Fitting an antibody to a YdeI/OmpD-associated protein

A helical surface that mixes oily side chains with acids and bases poses a chemical problem: a binder must cover the oily parts without stranding charged or polar groups away from water. The target here is a bacteriocin-protection, YdeI or OmpD-associated protein from Bacillales, possibly a single domain of it, and the binder is an antibody Fv. Every structure and every change in binding below is predicted, and none is measured.

Target sequence: MKFSRMVKLDDIYIIVGLKQQTVRKKSTASSQRVKDYIDDIPKIEEDLADVPKELAFYQSLTSGYKKDWARYVYSAKQEATREKRRQEMKEILSLGFKTKELYRQGK

Starting antibody: VH: QVQLQQSGPGLVKPSQTLSLTCAISGDSINGGYKLWNWIRQSPSRGLEWLGRILYGRIWYNDYALSVKSRITINPDTSKNQFSLQLNSVTPEDTAVYYCARPGEEEGFILGIWGQGTLVTVSS VL: DIQMTQSPSSLSASVGDRVTITCRASQTIRLALAWYQQKPGKAPKLLIYAASNLQSGVPSRFSGSGSGTDFTLTISSLQPEDFATYYCQQYRSLDTFGQGTKVEIK

Backbone model:
Amino acid sequence: MKFSRMVKLDDIYIIVGLKQQTVRKKSTASSQRVKDYIDDIPKIEEDLADVPKELAFYQSLTSGYKKDWARYVYSAKQEATREKRRQEMKEILSLGFKTKELYRQGK
Amino acid sequence: QVQLQQSGPGLVKPSQTLSLTCAISGDSINGGYKLWNWIRQSPSRGLEWLGRILYGRIWYNDYALSVKSRITINPDTSKNQFSLQLNSVTPEDTAVYYCARPGEEEGFILGIWGQGTLVTVSS
Amino acid sequence: DIQMTQSPSSLSASVGDRVTITCRASQTIRLALAWYQQKPGKAPKLLIYAASNLQSGVPSRFSGSGSGTDFTLTISSLQPEDFATYYCQQYRSLDTFGQGTKVEIK
Repeated sequence: MKFSRMVKLDDIYIIVGLKQQTVRKKSTASSQRVKDYIDDIPKIEEDLADVPKELAFYQSLTSGYKKDWARYVYSAKQEATREKRRQEMKEILSLGFKTKELYRQGK
Repeated sequence: QVQLQQSGPGLVKPSQTLSLTCAISGDSINGGYKLWNWIRQSPSRGLEWLGRILYGRIWYNDYALSVKSRITINPDTSKNQFSLQLNSVTPEDTAVYYCARPGEEEGFILGIWGQGTLVTVSS
Repeated sequence: DIQMTQSPSSLSASVGDRVTITCRASQTIRLALAWYQQKPGKAPKLLIYAASNLQSGVPSRFSGSGSGTDFTLTISSLQPEDFATYYCQQYRSLDTFGQGTKVEIK
């Protein structure tokens, strides 16, 4: 059985050994290269370090949902806008919604 | 179609350990990064959430304060199951025990439930 | 922990009645509230999540409202299959349930 000891975590950065999920895309012609924000997923995890339940939920999402949150936050260029979007993300994740669209549709 | 099938003894003596297992079909315990919960219900206490485990980068756990010193919830990925152990039981632990997970649309609330297991704590 | 208090503990109602059940949290839970229906011998069934979101397959006569500490479940026109016990649950910080409200036939 391959898993870490279950504990309440004070420091999420001590997580080891997890595989990153991969989502396969299919195109009708040729792929266009678009920033997919996969490299910003670790930054989202750092941003969620003070909300462990929401961090664990985010980590449980498919690669597509993880990238969508990373895009939402890090496509903004201004730090003030990024911080507003982080707080919005924390609230939406705290309610268990996988996306902002699902949260908005449920309203 | 996800189903949760519970098993375990229905009678436990005081001071012993209550042990139950929840078998998962139609889903993988760590493939969907789901929250796996135990809840119990008695006439005197109503519904009581006991705890959960969640697979993110590692296994996380949350336990209800009322049972935190006595409870352990463990995954068994090879059997696609998770378990409940509650130590040092008393007759007040007599209840119907449920395992549960979230539905597909929301990640925290209990949309899918096992069938329930009555556990009686008695000498 | 966050205590959840439901009111009333039981009520009697007739088919067609509008039924209102309230739930109060001991501290703010913002919108992190779910409602469940339970019939004898069955596991609870999720009705509403995030205070007001109707679960798929739940009839539209069920609605939820509230935020912060005060929440309401409303059944607009009670049907025979709605005689059951209803529970609220907060999930902001470690989950807790209300004590339940039994809805009985008058």

Antibody residues carry the prefix VH or VL, and residues without a prefix belong to the target. Numbering runs sequentially along each chain. At the outset, CDR-H2 lies near A56 and Q59, CDR-H3 reaches F57 and G96, and VL covers L95 and F97. Each candidate is built on, and compared with, the best design so far.

1. In CDR-L1, VL R30 only grazes E91, and VL A32 only grazes L95. Does VL R30→L + A32→L favour binding or disfavour it? Disfavours it, by prediction. VL L30 packs on E91 and VL L32 on S94 and L95, but the antibody shifts, taking VL L31 off L95 and VL Y49 and A50 off F97. The added bulk seems to displace more useful packing.

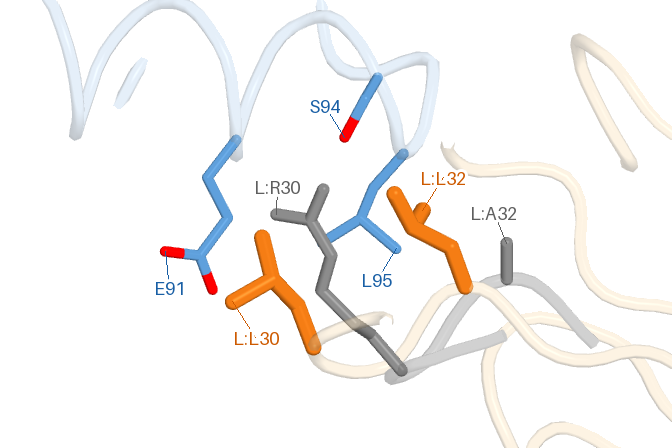
VL R30→L + A32→L beside E91, S94 and L95, with old side chains gray, new ones orange and target residues blue. Throughout, dashed lines are the polar contacts of just the one model drawn; some don't hold up in repeat predictions, and the text doesn't count them.

2. VL L31 packs on L95, which VL A32 just brushes. Would the VL L31→E + A32→L variant bind more weakly or more strongly? Far more weakly, the model suggests. No reliable pose emerges, so there are no new contacts to read. An acid facing a leucine is a plausible cost, though the mutations cannot be separated.

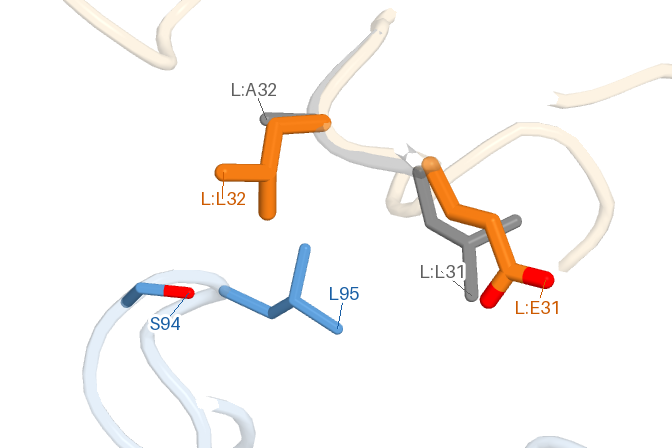
VL L31→E + A32→L laid onto the earlier pose, with S94 and L95.

3. In CDR-L3, VL Y91 packs on L95 and hydrogen-bonds through its backbone to K53. Is VL Y91→W a gain or a loss for binding? Seemingly a loss, as computed. Tryptophan packs on L95 and bonds to its backbone, but the pose moves, and VL L31 leaves L95 while VL Y49 leaves F97. The larger ring probably fits at its neighbours' expense.

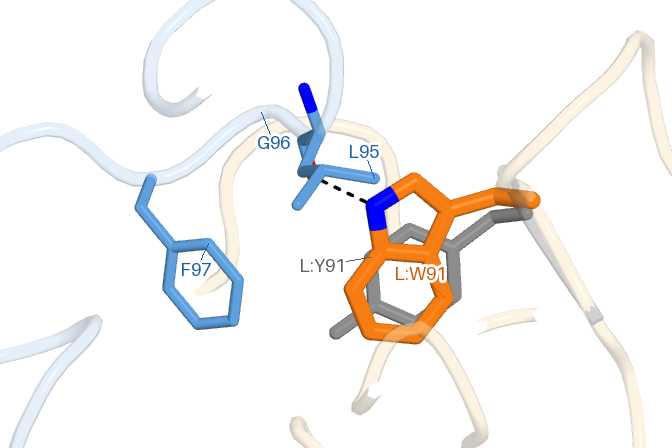
VL Y91→W with L95, G96 and F97, the old antibody laid onto the new pose.

4. In CDR-H2, VH L54 rests on A56, and VH G56 skims A56 and Q59. How does VH L54→Y + G56→S look for binding? Promising: predicted binding improves, and both mutations are carried forward. The tyrosine packs on P52 and K53, while the serine packs on A56 and hydrogen-bonds to Q59. The pose shifts, costing VH R57 its salt bridge to E45 and its bond to Q59, but settling VH Y33 on A56, VH R57 on L55 and VH Y60 on P52. Broader coverage of this helix probably outweighs the lost bonds.

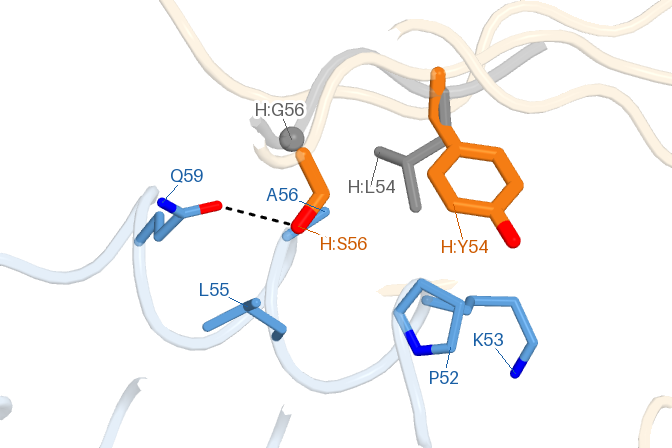
VH L54→Y + G56→S with P52, K53, L55, A56 and Q59, the old antibody laid onto the new pose.

5. VH Y54 now covers P52 and K53, and VL R92 forms a salt bridge with E91. In CDR-H3, VH F108 packs among K53, E54, F57, L93, S94 and G96. Does VH Y54→N + VH F108→L + VL R92→I help binding or hurt it? Hurts it, in the model. The asparagine trades ring packing for a bond to the P52 backbone, the leucine no longer reaches E54 or L93, and the isoleucine gives up the salt bridge. Any of these could be responsible.

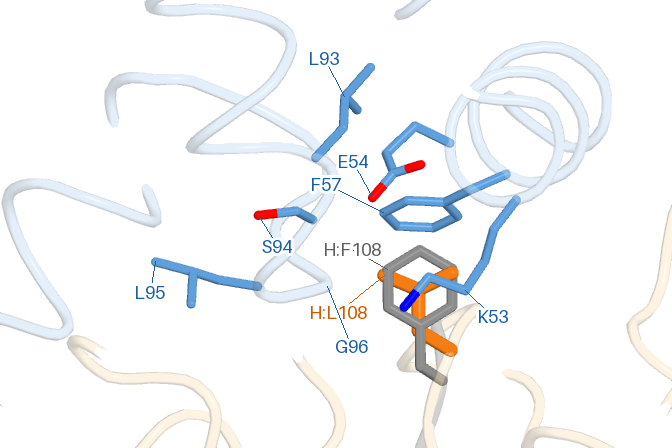
VH F108→L among K53, E54, F57, L93, S94, L95 and G96.

6. VH F108 still fills that pocket between K53 and G96. Would VH F108→L alone bind more weakly or more strongly? More strongly, by prediction, and it joins the best design so far. Leucine packs on just K53, F57 and S94, but VH G107 gains a backbone-to-backbone hydrogen bond with G96, and VH R57 pairs with E46. A less bulky side chain may let the loop settle. This also points to the other two mutations as the trouble in candidate 5.

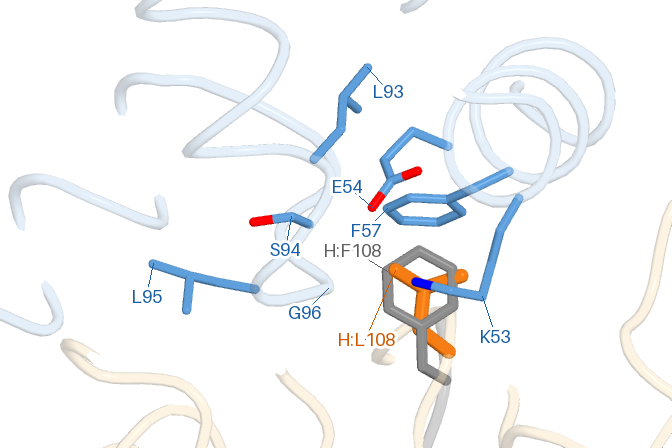
VH F108→L with K53, E54, F57, L93, S94, L95 and G96.

7. VH G107 makes that backbone bond to G96. Is VH G107→H a gain or a loss? A predicted loss. Histidine packs on F57, but the bond disappears and VH L108 moves off F57 towards G96. Glycine, having no side chain, may be what allows the backbone to come so close.

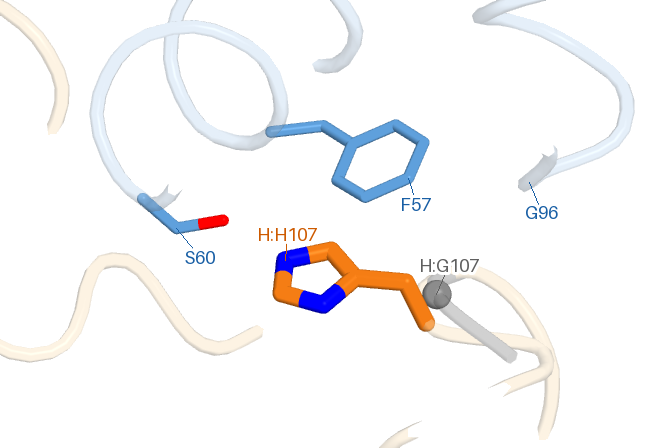
VH G107→H with F57, S60 and G96, the old antibody laid onto the new pose.

8. VH Y55 lies at the fringe of A56 and Q59, and VH L108 packs on K53, F57 and S94. How does VH Y55→F + L108→F look? Poor; modelled binding deteriorates. VH F55 stays peripheral. VH F108 regains its wider contacts, but the bonds from VH G107 to G96 and from VL Y91 to the L95 backbone are lost. Read with candidate 6, this suggests that the ring's extra packing costs backbone hydrogen bonding.

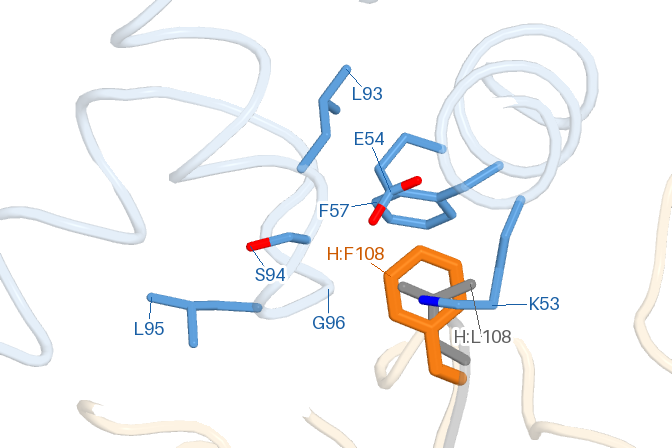
VH L108→F with K53, E54, F57, L93, S94, L95 and G96, the old antibody laid onto the new pose.

9. VH G107 bonds to G96, VH L108 sits against K53, F57 and S94, and VH I109 lightly touches L95 and G96. Does VH G107→H + L108→F + I109→L favour binding or disfavour it? Neither, the prediction suggests, and the candidate is not kept. Histidine meets F57 and phenylalanine spreads across the pocket, while VH L109 has no lasting contact and VH E104 loses its backbone bond to K98. The contacts do not explain why mutations seen in earlier losses break even here; the loop's residues may act jointly.

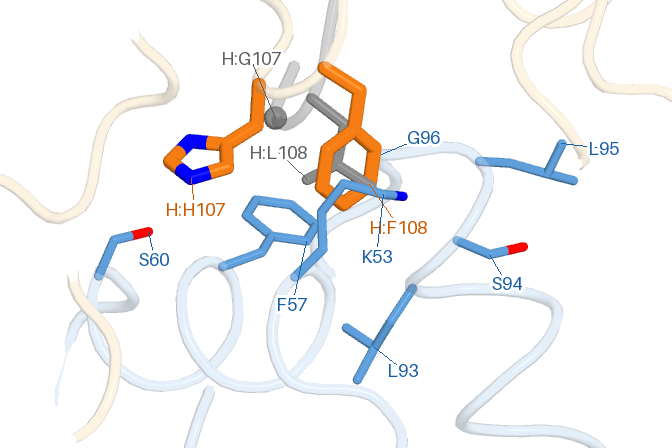
VH G107→H + L108→F with K53, F57, S60, L93, S94, L95 and G96.

10. VH G32 in CDR-H1 grazes S60. VH S56 packs on A56 and bonds to Q59 and the P52 backbone, and the framework residue VL Y49 packs on F97. Would VH G32→P + VH S56→D + VL Y49→N bind more weakly or more strongly? Much more weakly, as modelled. Proline stays marginal, aspartate lies against L55 and A56 without serine's bonds, and asparagine exchanges F97 packing for a bond to the L95 backbone. A charge on a nonpolar patch and a missing aromatic contact are both likely costs.

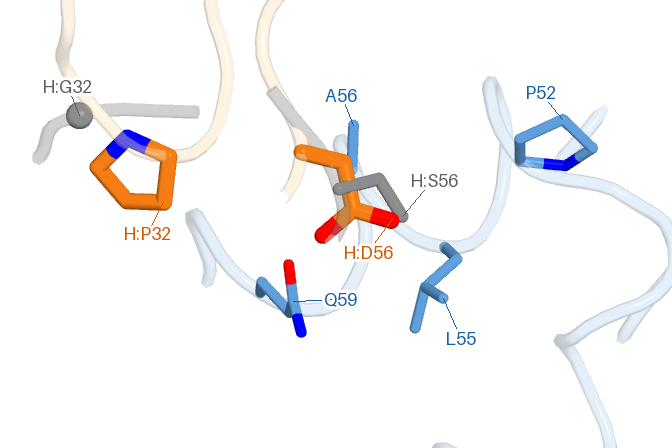
VH G32→P + S56→D with P52, L55, A56 and Q59.

11. VH R52 packs on K53 despite their like charges, and VH G107 bonds to G96. Is VH R52→N + G107→D a gain or a loss? A large loss, by prediction, with no dependable pose. Any relief of repulsion is not enough. Aspartate may crowd the approach to G96, or the arginine's packing may matter, but neither idea is tested alone.

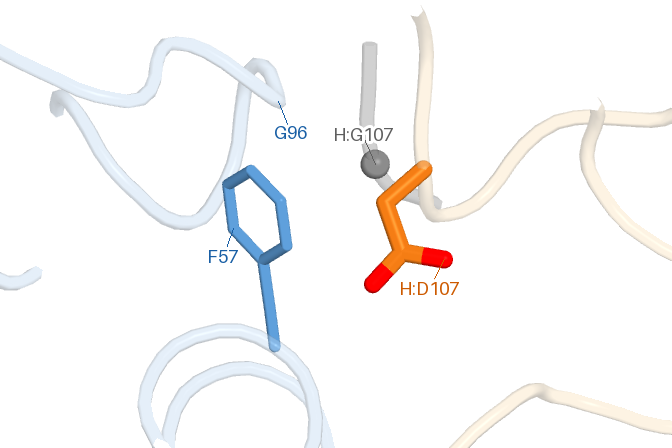
VH G107→D with F57 and G96.

12. In CDR-L2, VL N53 packs on F97. How does VL N53→R look? Unremarkable, with predicted binding about unchanged, so asparagine stays. Arginine keeps the F97 contact and bonds to the L102 backbone. At the rim of the site, that bond may barely repay the cost of ordering a long side chain.

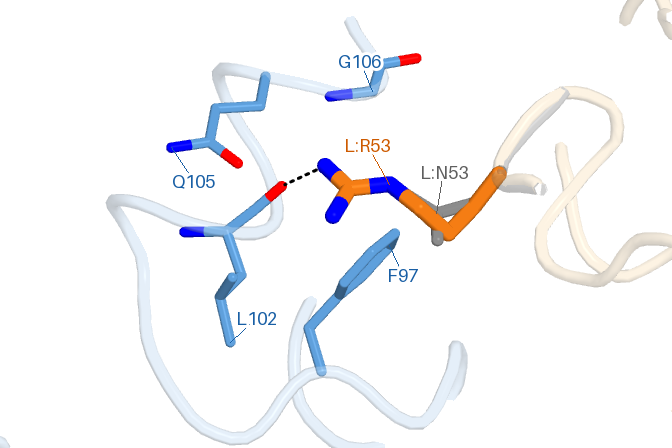
VL N53→R with F97, L102, Q105 and G106.

13. VL Y91 packs on L95 and bonds to its backbone. Does VL Y91→E favour binding or disfavour it? Strongly disfavours it, in the model. Glutamate finds no stable contact, VH G107 loses its bond to G96, and VL Y49 leaves F97. An acid seems unable to replace a ring that covers leucine and supports the surrounding contacts.

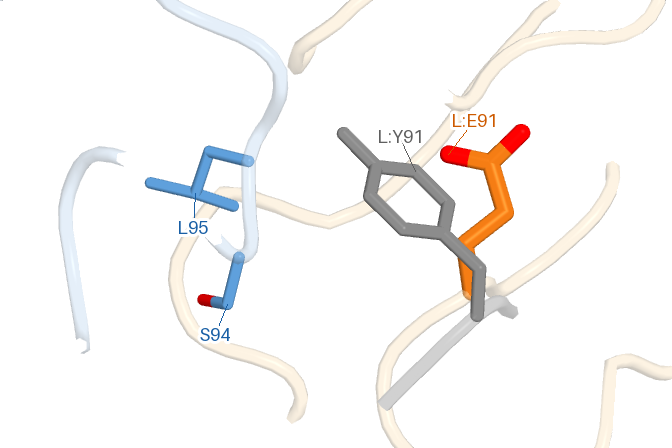
VL Y91→E with S94 and L95.

14. VH Y55 skims A56 and Q59, VH L108 packs on K53, F57 and S94, and VH I109 brushes L95 and G96. Would VH Y55→P + L108→G + I109→A bind more weakly or more strongly? Far more weakly, the prediction says. Proline hardly reaches A56, neither small CDR-H3 residue holds the target, and the pose shifts, pulling VH Y33 off Q59 and S60. The emptied pocket is the likeliest cause, though it is not isolated.

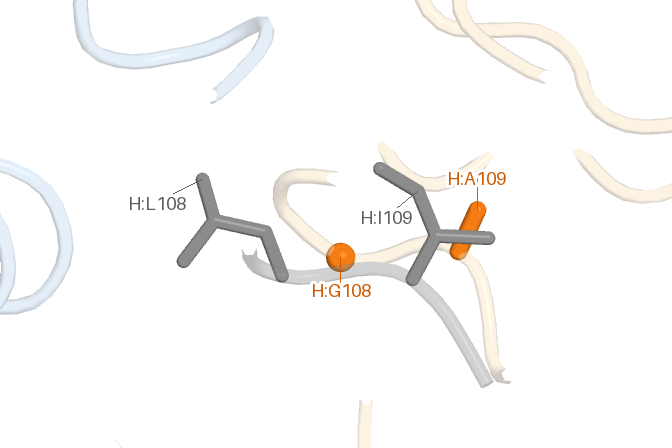
VH L108→G + I109→A, the old antibody laid onto the new pose, with no target residue near enough to draw.

15. VH G32 makes only glancing contact with S60. Is VH G32→H a gain or a loss? Seemingly a wash, as computed, and glycine stays. Histidine also just grazes S60, so this position probably lies too far out for it to help.

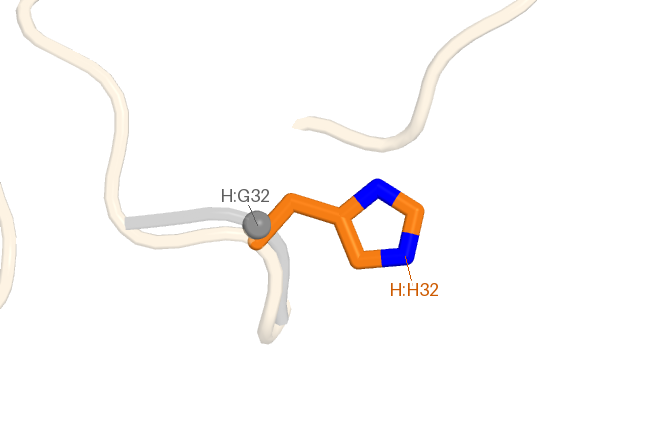
VH G32→H, with no target residue near enough to draw.

16. VH E105 skims G96 and K98, VH L108 packs on K53, F57 and S94, and VH I109 brushes L95 and G96. How does VH E105→V + L108→M + I109→L look? Promising: modelled binding improves, and all three are carried forward. Valine and leucine remain peripheral, while methionine adds E54 and G96 to the pocket contacts and the VH G107 bond survives. A flexible chain may fill the pocket without a ring's crowding, but the credit belongs to the set.

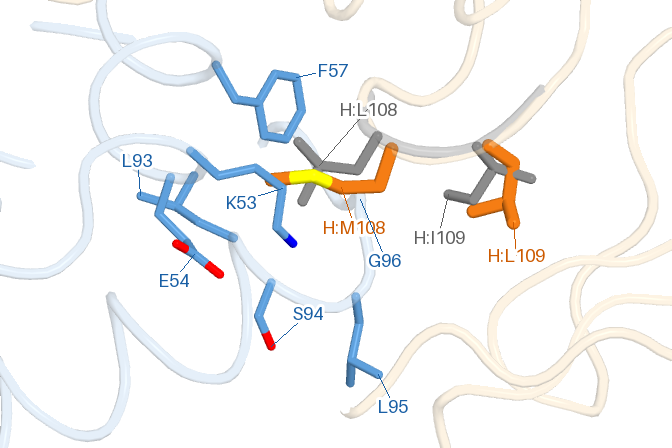
VH L108→M + I109→L with K53, E54, F57, L93, S94, L95 and G96.

17. VH G107 still bonds to the G96 backbone. Does VH G107→A favour binding or disfavour it? Disfavours it, by prediction. Alanine packs on F57 but loses the bond, and the pose shifts, parting VH S56 from P52 and L55, and VH R57 from E46. Even a methyl group seems to disturb this close approach.

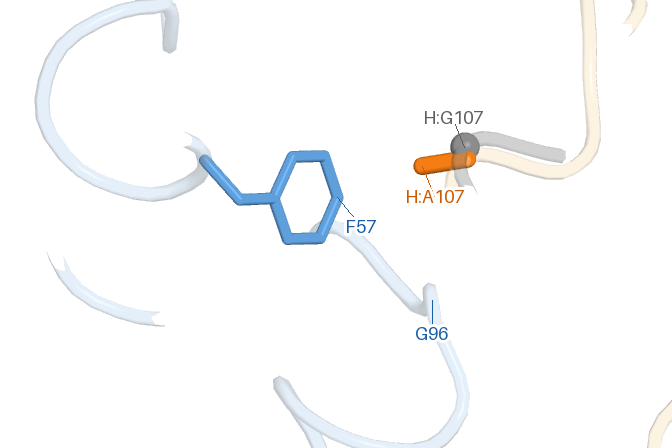
VH G107→A with F57 and G96, the old antibody laid onto the new pose.

18. VL Y91 continues to pack on L95 and bond to its backbone. Would VL Y91→K bind more weakly or more strongly? Much more weakly, as computed. Lysine leaves L95 and only grazes K53, and the shifted pose loosens the hold of VH S56 on P52 and L55. With both charges faring badly and tryptophan also losing, the position appears to suit a neutral ring of tyrosine's size.

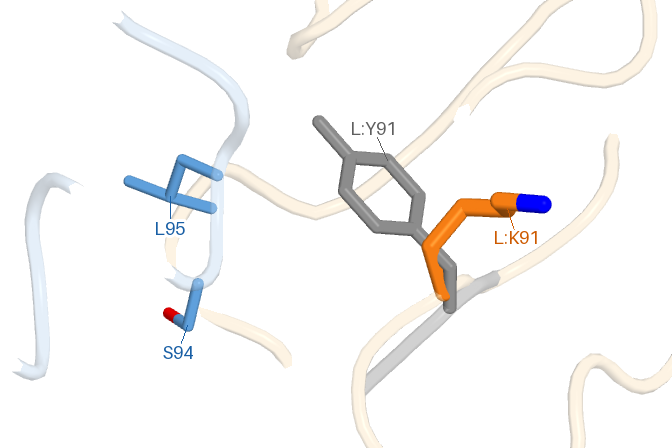
VL Y91→K with S94 and L95.

The best design overall is candidate 16, predicted to bind far better than the start, with a confidently modelled interface. It carries VH L54→Y + G56→S + E105→V + F108→M + I109→L, and VL is unchanged.

Final antibody: VH: QVQLQQSGPGLVKPSQTLSLTCAISGDSINGGYKLWNWIRQSPSRGLEWLGRIYYSRIWYNDYALSVKSRITINPDTSKNQFSLQLNSVTPEDTAVYYCARPGEVEGMLLGIWGQGTLVTVSS VL: DIQMTQSPSSLSASVGDRVTITCRASQTIRLALAWYQQKPGKAPKLLIYAASNLQSGVPSRFSGSGSGTDFTLTISSLQPEDFATYYCQQYRSLDTFGQGTKVEIK

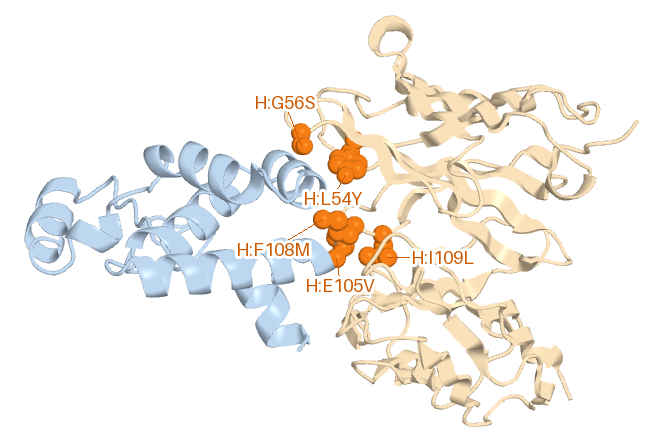
The whole final complex, with the target pale blue, the antibody pale orange and side chains that differ from the start as orange spheres.

At the centre of this site, the predictions favour a flexible, nonpolar side chain at VH 108, methionine or leucine, against K53, F57 and S94. Beside it they favour glycine at VH 107, bonding to the G96 backbone. Along the helix from P52 to Q59, they favour tyrosine at VH 54 together with a small, neutral hydrogen-bonding residue at VH 56, while VH R57 pairs with E46. Over L95 and F97, they favour keeping tyrosine at VL 91 and the nonpolar cover of VL L31 and Y49, although those last two change only alongside other mutations.

They argue against charges facing L95, extra bulk at VL 32 or VL 91, an emptied pocket at VH 108, and a side chain added on its own at VH 107. The mutations tried singly at the rim, VH 32 and VL 53, make little predicted difference. A new contact tends to be favoured only when the backbone bonds and packing at the centre survive it.